The target is the sigma-B regulator RsbR from Streptomyces sp. e14, or possibly one domain of it. Its binding site is a β-strand with helices on either side. A 94-residue minibinder pairs its second strand with that strand and rests its helices and loops against the flanks. All structures and binding outcomes here are computational estimates, and none has been measured.

Target sequence: MAQGARCAILDVTGVPSADPPAVRQLLRTVAAVRLTGTECVVCGIRPAVAQAVVRLGLDPGTVVTRTSLDDALAYALRRLSSGAGER

Starting binder: MSEEEEFIERLVKEGKLSPEVAERLREKVKKGGKYIPAEEVPPALSFFSSVLAVREENGEPGIVLVEPASPEPPPPETPETLKEMIEFLRKILN

Here is the predicted structure of the unmutated complex.
Amino acid sequence: MAQGARCAILDVTGVPSADPPAVRQLLRTVAAVRLTGTECVVCGIRPAVAQAVVRLGLDPGTVVTRTSLDDALAYALRRLSSGAGER
Amino acid sequence: MSEEEEFIERLVKEGKLSPEVAERLREKVKKGGKYIPAEEVPPALSFFSSVLAVREENGEPGIVLVEPASPEPPPPETPETLKEMIEFLRKILN
Repeated sequence: MAQGARCAILDVTGVPSADPPAVRQLLRTVAAVRLTGTECVVCGIRPAVAQAVVRLGLDPGTVVTRTSLDDALAYALRRLSSGAGER
Repeated sequence: MSEEEEFIERLVKEGKLSPEVAERLREKVKKGGKYIPAEEVPPALSFFSSVLAVREENGEPGIVLVEPASPEPPPPETPETLKEMIEFLRKILN
């Protein structure tokens, strides 16, 4: 059976600080999404959060990031359109 | 009015989605969408401002909109909360 592309979008704009527990939860969630075979797109990452990810020794290299939810959704929807028949 | 449309309208009102992207999302949701209310969302996911799953299957719903409960610090990590999160993700992404 053919399947369409799958993306999960995680918006972290509401994460105001780079608390280690919050950053760990983000990365655990990304890992869990990836275990389902789904591409994970994260948006709204503030510089402090990005810096904390690196400082905690965590590898963000396989995660697609976008600056905003709008950009993340546009990306995900475009992937669905390229996989779907159009007129 | 459906919960899916209210979710999308909130994102537009909050300035998180452009009208153009919102319209494309509405088109996908009209083919079939699913809304997960905050009380059904695992605590680990309530930490995010928005969670959406985007997929496409023949004739099946392609969009899952997950309502965040509130922006609060995540709960302590436990084997139970991790298992709950993975089961939920499997369900909405499968």

Each design applies swaps to the parent sequence, the best binder so far, and replaces it only if predicted binding improves. Residues belong to the binder unless marked as the target's.

## Design 1

After S50R, P74E, L82Q and M85I, predicted affinity is about the same. On strand 2, R50 lacks the backbone hydrogen bond that serine makes with target D11, and loop residue E74 leaves target Q25. A new contact between K28 and target L77 may partly compensate. The parent sequence stays.

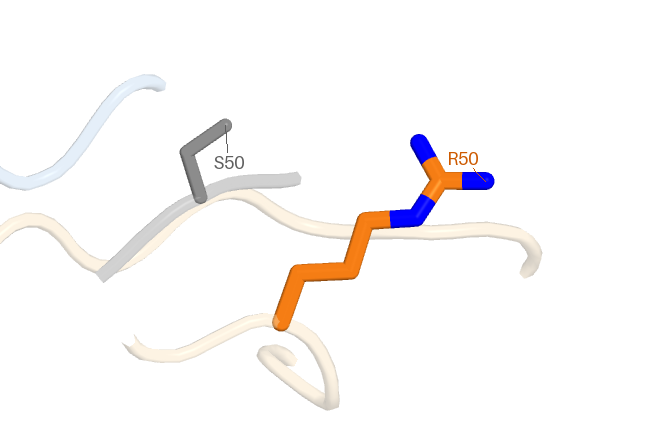
S50R, with the old binder laid onto the new pose, the old side chain gray and the new orange; target residues, otherwise blue, are too distant to draw. Dashes in these pictures mark polar contacts in a single prediction; the discussion ignores those that don't recur across predictions.

## Design 2

For the binder carrying S50R and L52I, modelled association is favored over the parent sequence. This time R50 keeps the backbone bond to target D11, takes over from K16 in a salt bridge with it, and reaches target L69. I52 retains leucine's contacts with target I9 and L73, and its β-branched shape may steady the strand. Both swaps are kept, and neither earns sole credit.

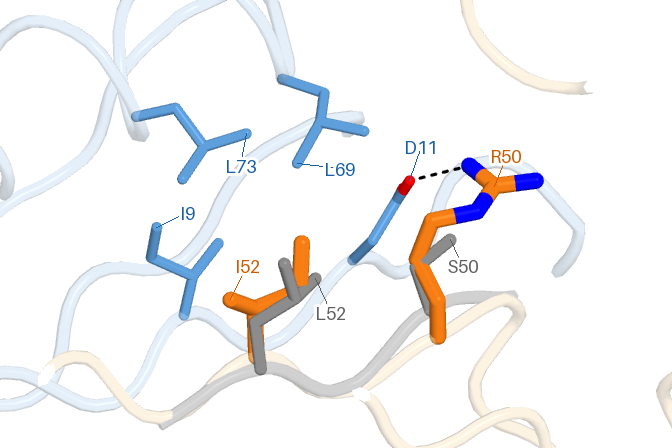
L52I and S50R beside target I9, D11, L69 and L73.

## Design 3

In silico, the affinity of the V51M, I52M, E77Y and L89M variant declines. Y77 still lies against target R28 but cannot form glutamate's salt bridge. The methionines keep their hydrophobic partners, though their flexibility may suit the strand less well than valine and isoleucine do.

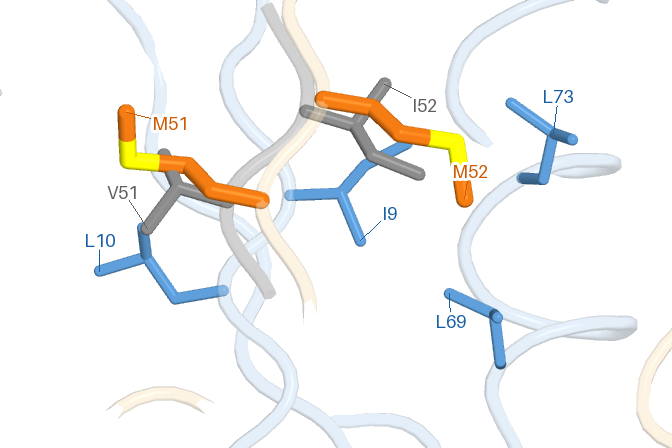
I52M and V51M with target I9, L10, L69 and L73.

## Design 4

With K16Q, F47I, R55L and L93Y, the binder is expected to bind worse. At the end of helix 3, L93 nestles among target A5, V33, T36 and T38, whereas the bulkier tyrosine only grazes the threonines. Q16 also loses a backbone bond to target D70, so the cost may be shared.

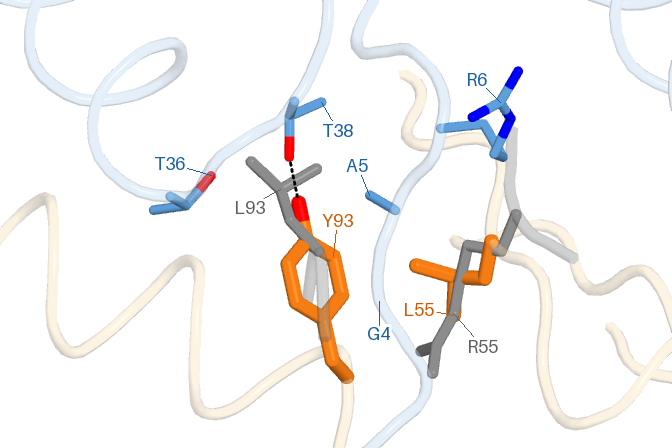
L93Y and R55L near target A5, R6, T36 and T38, with the old binder laid onto the new pose.

## Design 5

Given L45E and I52L, predicted binding drops. The binder shifts, and S49 and L52 lose their backbone bonds to target D11 and I9. Leucine 52 pairs normally in the starting binder, so the shift may owe something to the new charge at loop position 45, formerly near target T29.

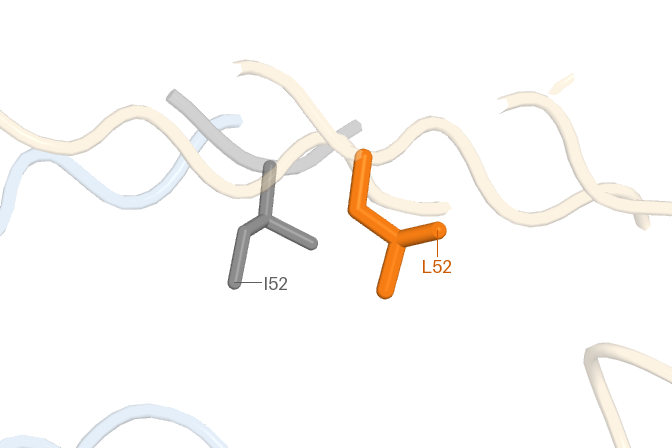
I52L, with the old binder laid onto the new pose and no target residue near enough to draw.

## Design 6

The prediction for S18K and F48V is poorer binding. The F48 ring extends from a loop to target L10, V12, L26 and T29, a largely hydrophobic patch that valine seems too short to fill. K18 also gives up serine's side-chain hydrogen bond to target D70.

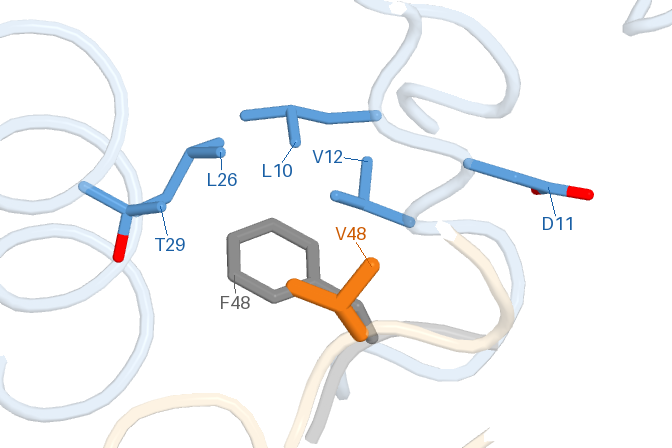
F48V with target L10, V12, L26 and T29.

## Design 7

After I52L, R55H, E77D and L89K, computed affinity is lower. K89 leaves target V33 for target T36, plausibly because a charge is unwelcome on the hydrophobic face of helix 3. The binder moves and loses strand pairing at positions 49 and 52, although D77 preserves the salt bridge to target R28.

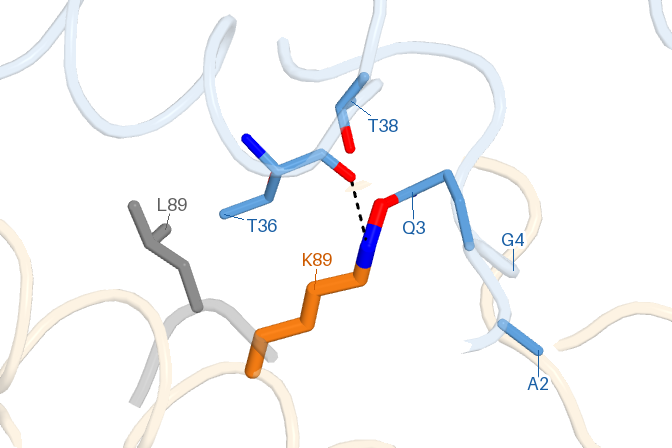
L89K near target T36 and T38, with the old binder laid onto the new pose.

## Design 8

For the binder carrying K16Y, R24Q, I52T and P61L, predicted association is disfavored relative to the parent sequence. T52 keeps the backbone bond to target I9 but no longer reaches target L73, suggesting that β-branching needs hydrophobic bulk as well. L61 gains a contact with target L80.

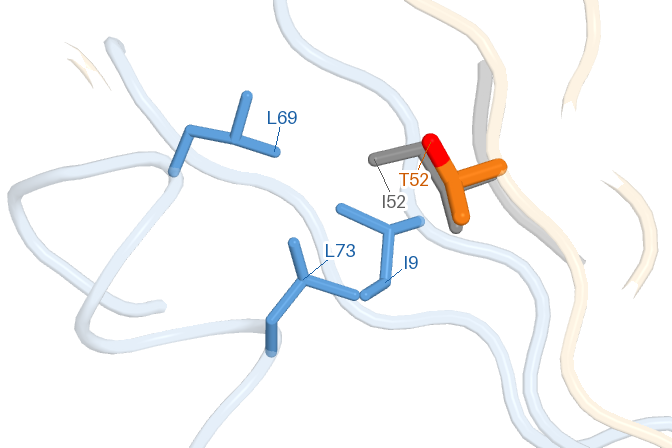
I52T with target I9, L69 and L73.

## Design 9

In silico, the F47I and P61L variant improves on the parent sequence's affinity. I47 stays against target Q25 and L26 but leaves target V15, and position 61 has no lasting contact before or after. Contacts around target R6 rearrange, but none of this clearly explains the gain. Both swaps, previously seen in losing combinations, carry forward.

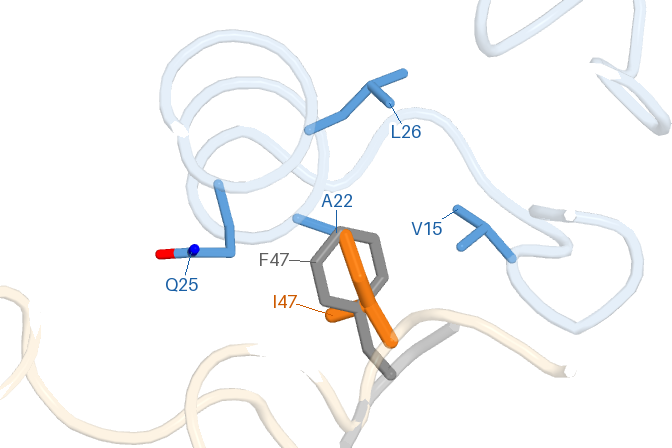
F47I with target V15, A22, Q25 and L26.

## Design 10

With A53Q, L82K, R90H and L93Y, the binder is expected to bind far worse. Tyrosine again fails to reproduce the packing of L93, losing target V33 and T36. Q53 puts a longer polar chain on the pairing strand and merely brushes target R6 and C7. Either change could contribute.

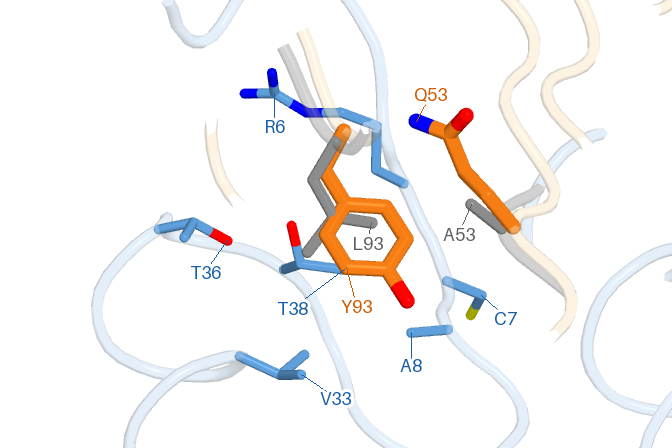
L93Y and A53Q with target R6, C7, V33, T36 and T38.

## Design 11

Given A53W and E77Y, modelled binding drops sharply. Y77 forfeits the salt bridges to target R24 and R28. W53 gains contact with target A8 and V33, but a large ring may be hard to accommodate in alanine's place. Added contact need not mean a better fit.

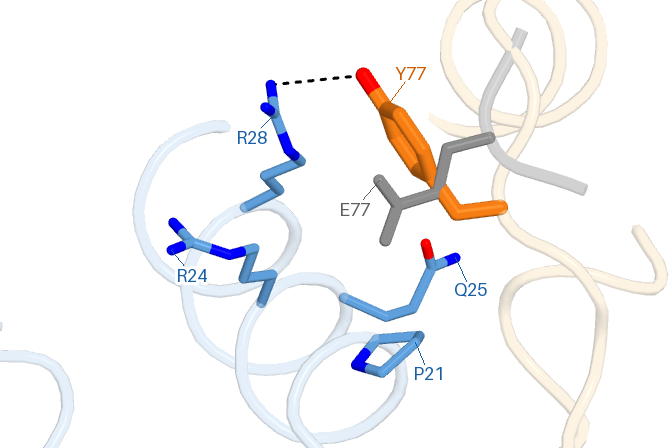
E77Y with target P21, R24, Q25 and R28.

## Design 12

The prediction for K16N, R24E, S49L and R55K is much poorer binding. S49 hydrogen-bonds to the backbone of target D11 and G14. Leucine instead settles against target V12 and T29, apparently displacing F48 from much of its patch. On helix 2, E24 also loses arginine's hydrogen bonds to target L77 and S81.

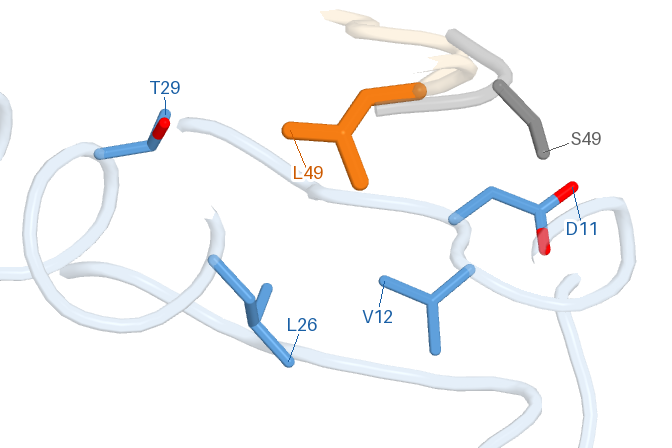
S49L near target D11, V12, L26 and T29, with the old binder laid onto the new pose.

## Design 13

After I52L and E77K, predicted affinity is lower. K77 replaces salt bridges to target R24 and R28 with a positive charge close to the latter, a likely source of repulsion. L52 keeps its backbone bond to target I9 but no longer packs against that residue.

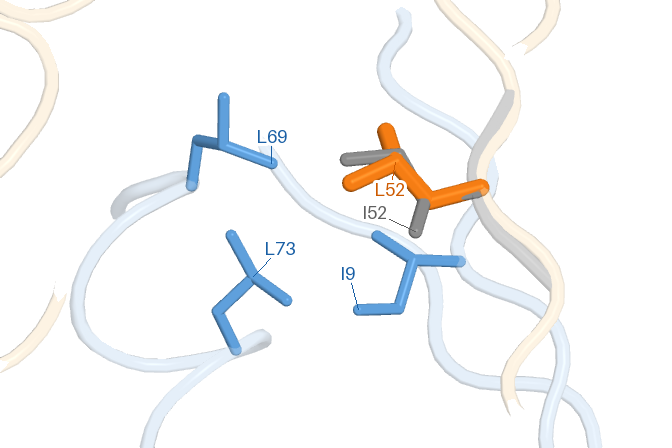
I52L with target I9, L69 and L73.

## Design 14

For the binder carrying F48Q and E56H, computed association is strongly disfavored. Polar Q48 abandons the patch formed by target L10, V12, L26 and T29, and neighboring S49 loses its hydrogen bonds. H56 gains contacts around target L80, so the missing ring is the likelier cause, consistent with design 6.

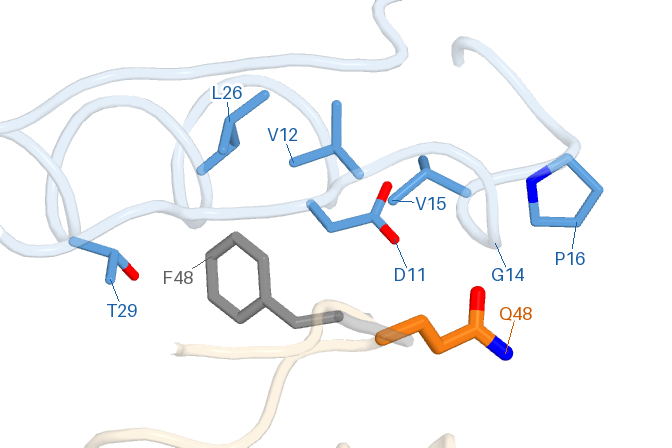
F48Q with target D11, V12, L26 and T29.

## Design 15

In silico, the affinity of the R10E, I47Y, S49T and E77Y variant declines. The binder shifts, T49 loses serine's hydrogen bonds, and the salt bridges from positions 50 and 77 disappear. Even threonine's extra methyl may be awkward at 49, though the accompanying swaps leave that uncertain.

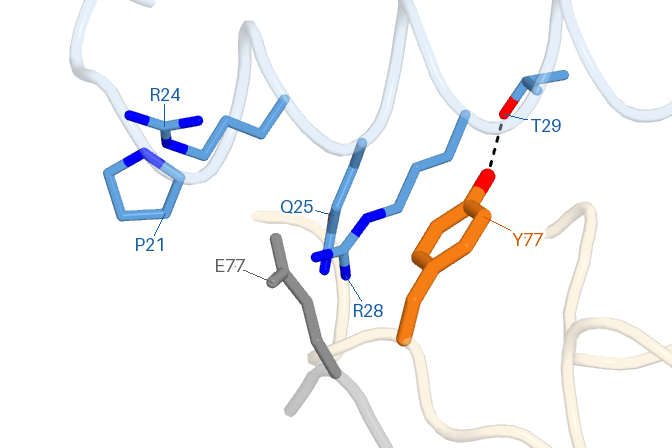
E77Y with target R24, Q25, R28 and T29.

## Design 16

With V51I, V54I, M85I and L89F, the binder is expected to bind better. The strand isoleucines keep the valines' contacts with target L10, C7 and L80. On helix 3, I85 adds target A32, and F89 adds target T29 while retaining target V33. Fuller hydrophobic packing plausibly outweighs the lost salt bridge between E77 and target R28. All four swaps enter the parent sequence.

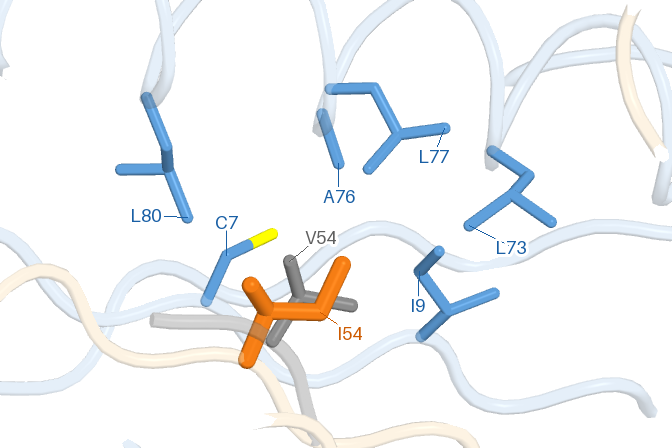
V54I with target C7, I9, L77 and L80.

## Design 17

Given I47Y and I86V, predicted binding drops. Y47 trades target L26 for target V15 and A22, while V86 keeps target A32 and adds target T36. The salt bridge from E77 moves from target R24 to target R28. Losing target L26 may matter, but the contacts do not settle the cause.

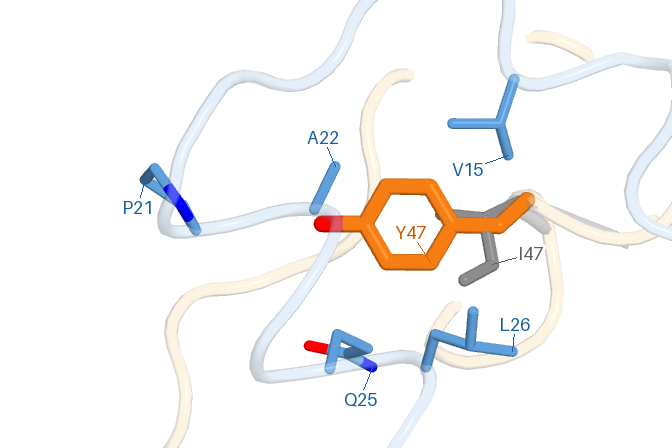
I47Y with target V15, A22, Q25 and L26.

## Design 18

The prediction for A53E, E56N, L61Y and F89W is much poorer binding. W89 reaches target A8 and L10, but R90 and L93 lose target T36 and T38, respectively, as though the larger ring displaces helix 3. E53 brings a charge near target A8 without forming a salt bridge, which may also be costly.

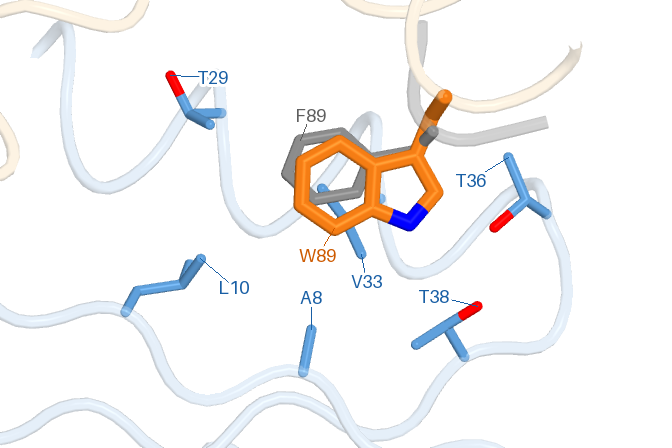
F89W with target A8, L10, V33 and T36.

## Design 19

After L17R and L25R, modelled affinity is lower. Both leucines cover target L73, and L17 also meets target L69 and D70. Neither arginine holds a contact, and nearby backbone bonds to target D70 vanish. Despite that aspartate, this flank appears to prefer nonpolar partners.

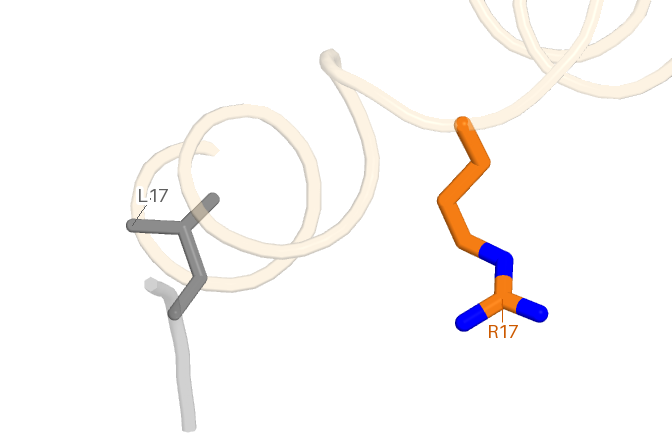
L17R, with the old binder laid onto the new pose and no target residue near enough to draw.

## What the target wants

The best binder is design 16, which carries F47I, S50R, V51I, L52I, V54I, P61L, M85I and L89F. It is predicted to bind far better than the start, with a confidently modelled interface.

Final binder: MSEEEEFIERLVKEGKLSPEVAERLREKVKKGGKYIPAEEVPPALSIFSRIIAIREENGELGIVLVEPASPEPPPPETPETLKEIIEFFRKILN

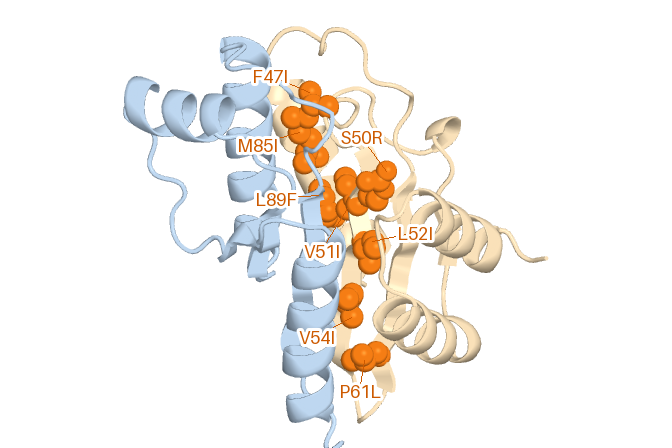
The final complex, with the target pale blue, the binder pale orange and side chains that differ from the start as orange spheres.

The predictions favor a binder whose strand, from 49 to 56, pairs with the target backbone between A5 and D11. They prefer serine at 49, arginine at 50 to meet target D11, isoleucines at 51, 52 and 54, and a small alanine at 53. Every design with a larger residue at 53 fares far worse.

On one flank, the models favor phenylalanine at 48 in the patch around target L10 and L26, with isoleucine at 47. Hydrophobic I85, I86, F89 and L93 cover the target surface from T29 to T38, and an acidic residue at 77 faces target R24 and R28. On the other flank, leucines at 17 and 25 cover target L73 while S18 hydrogen-bonds to target D70.

The predictions argue against charges on these hydrophobic surfaces, a small or polar residue at 48, loss of the acid at 77, tyrosine at 47 or 93, and tryptophan at 89. Because the swaps come in groups, each preference for a single position remains an inference.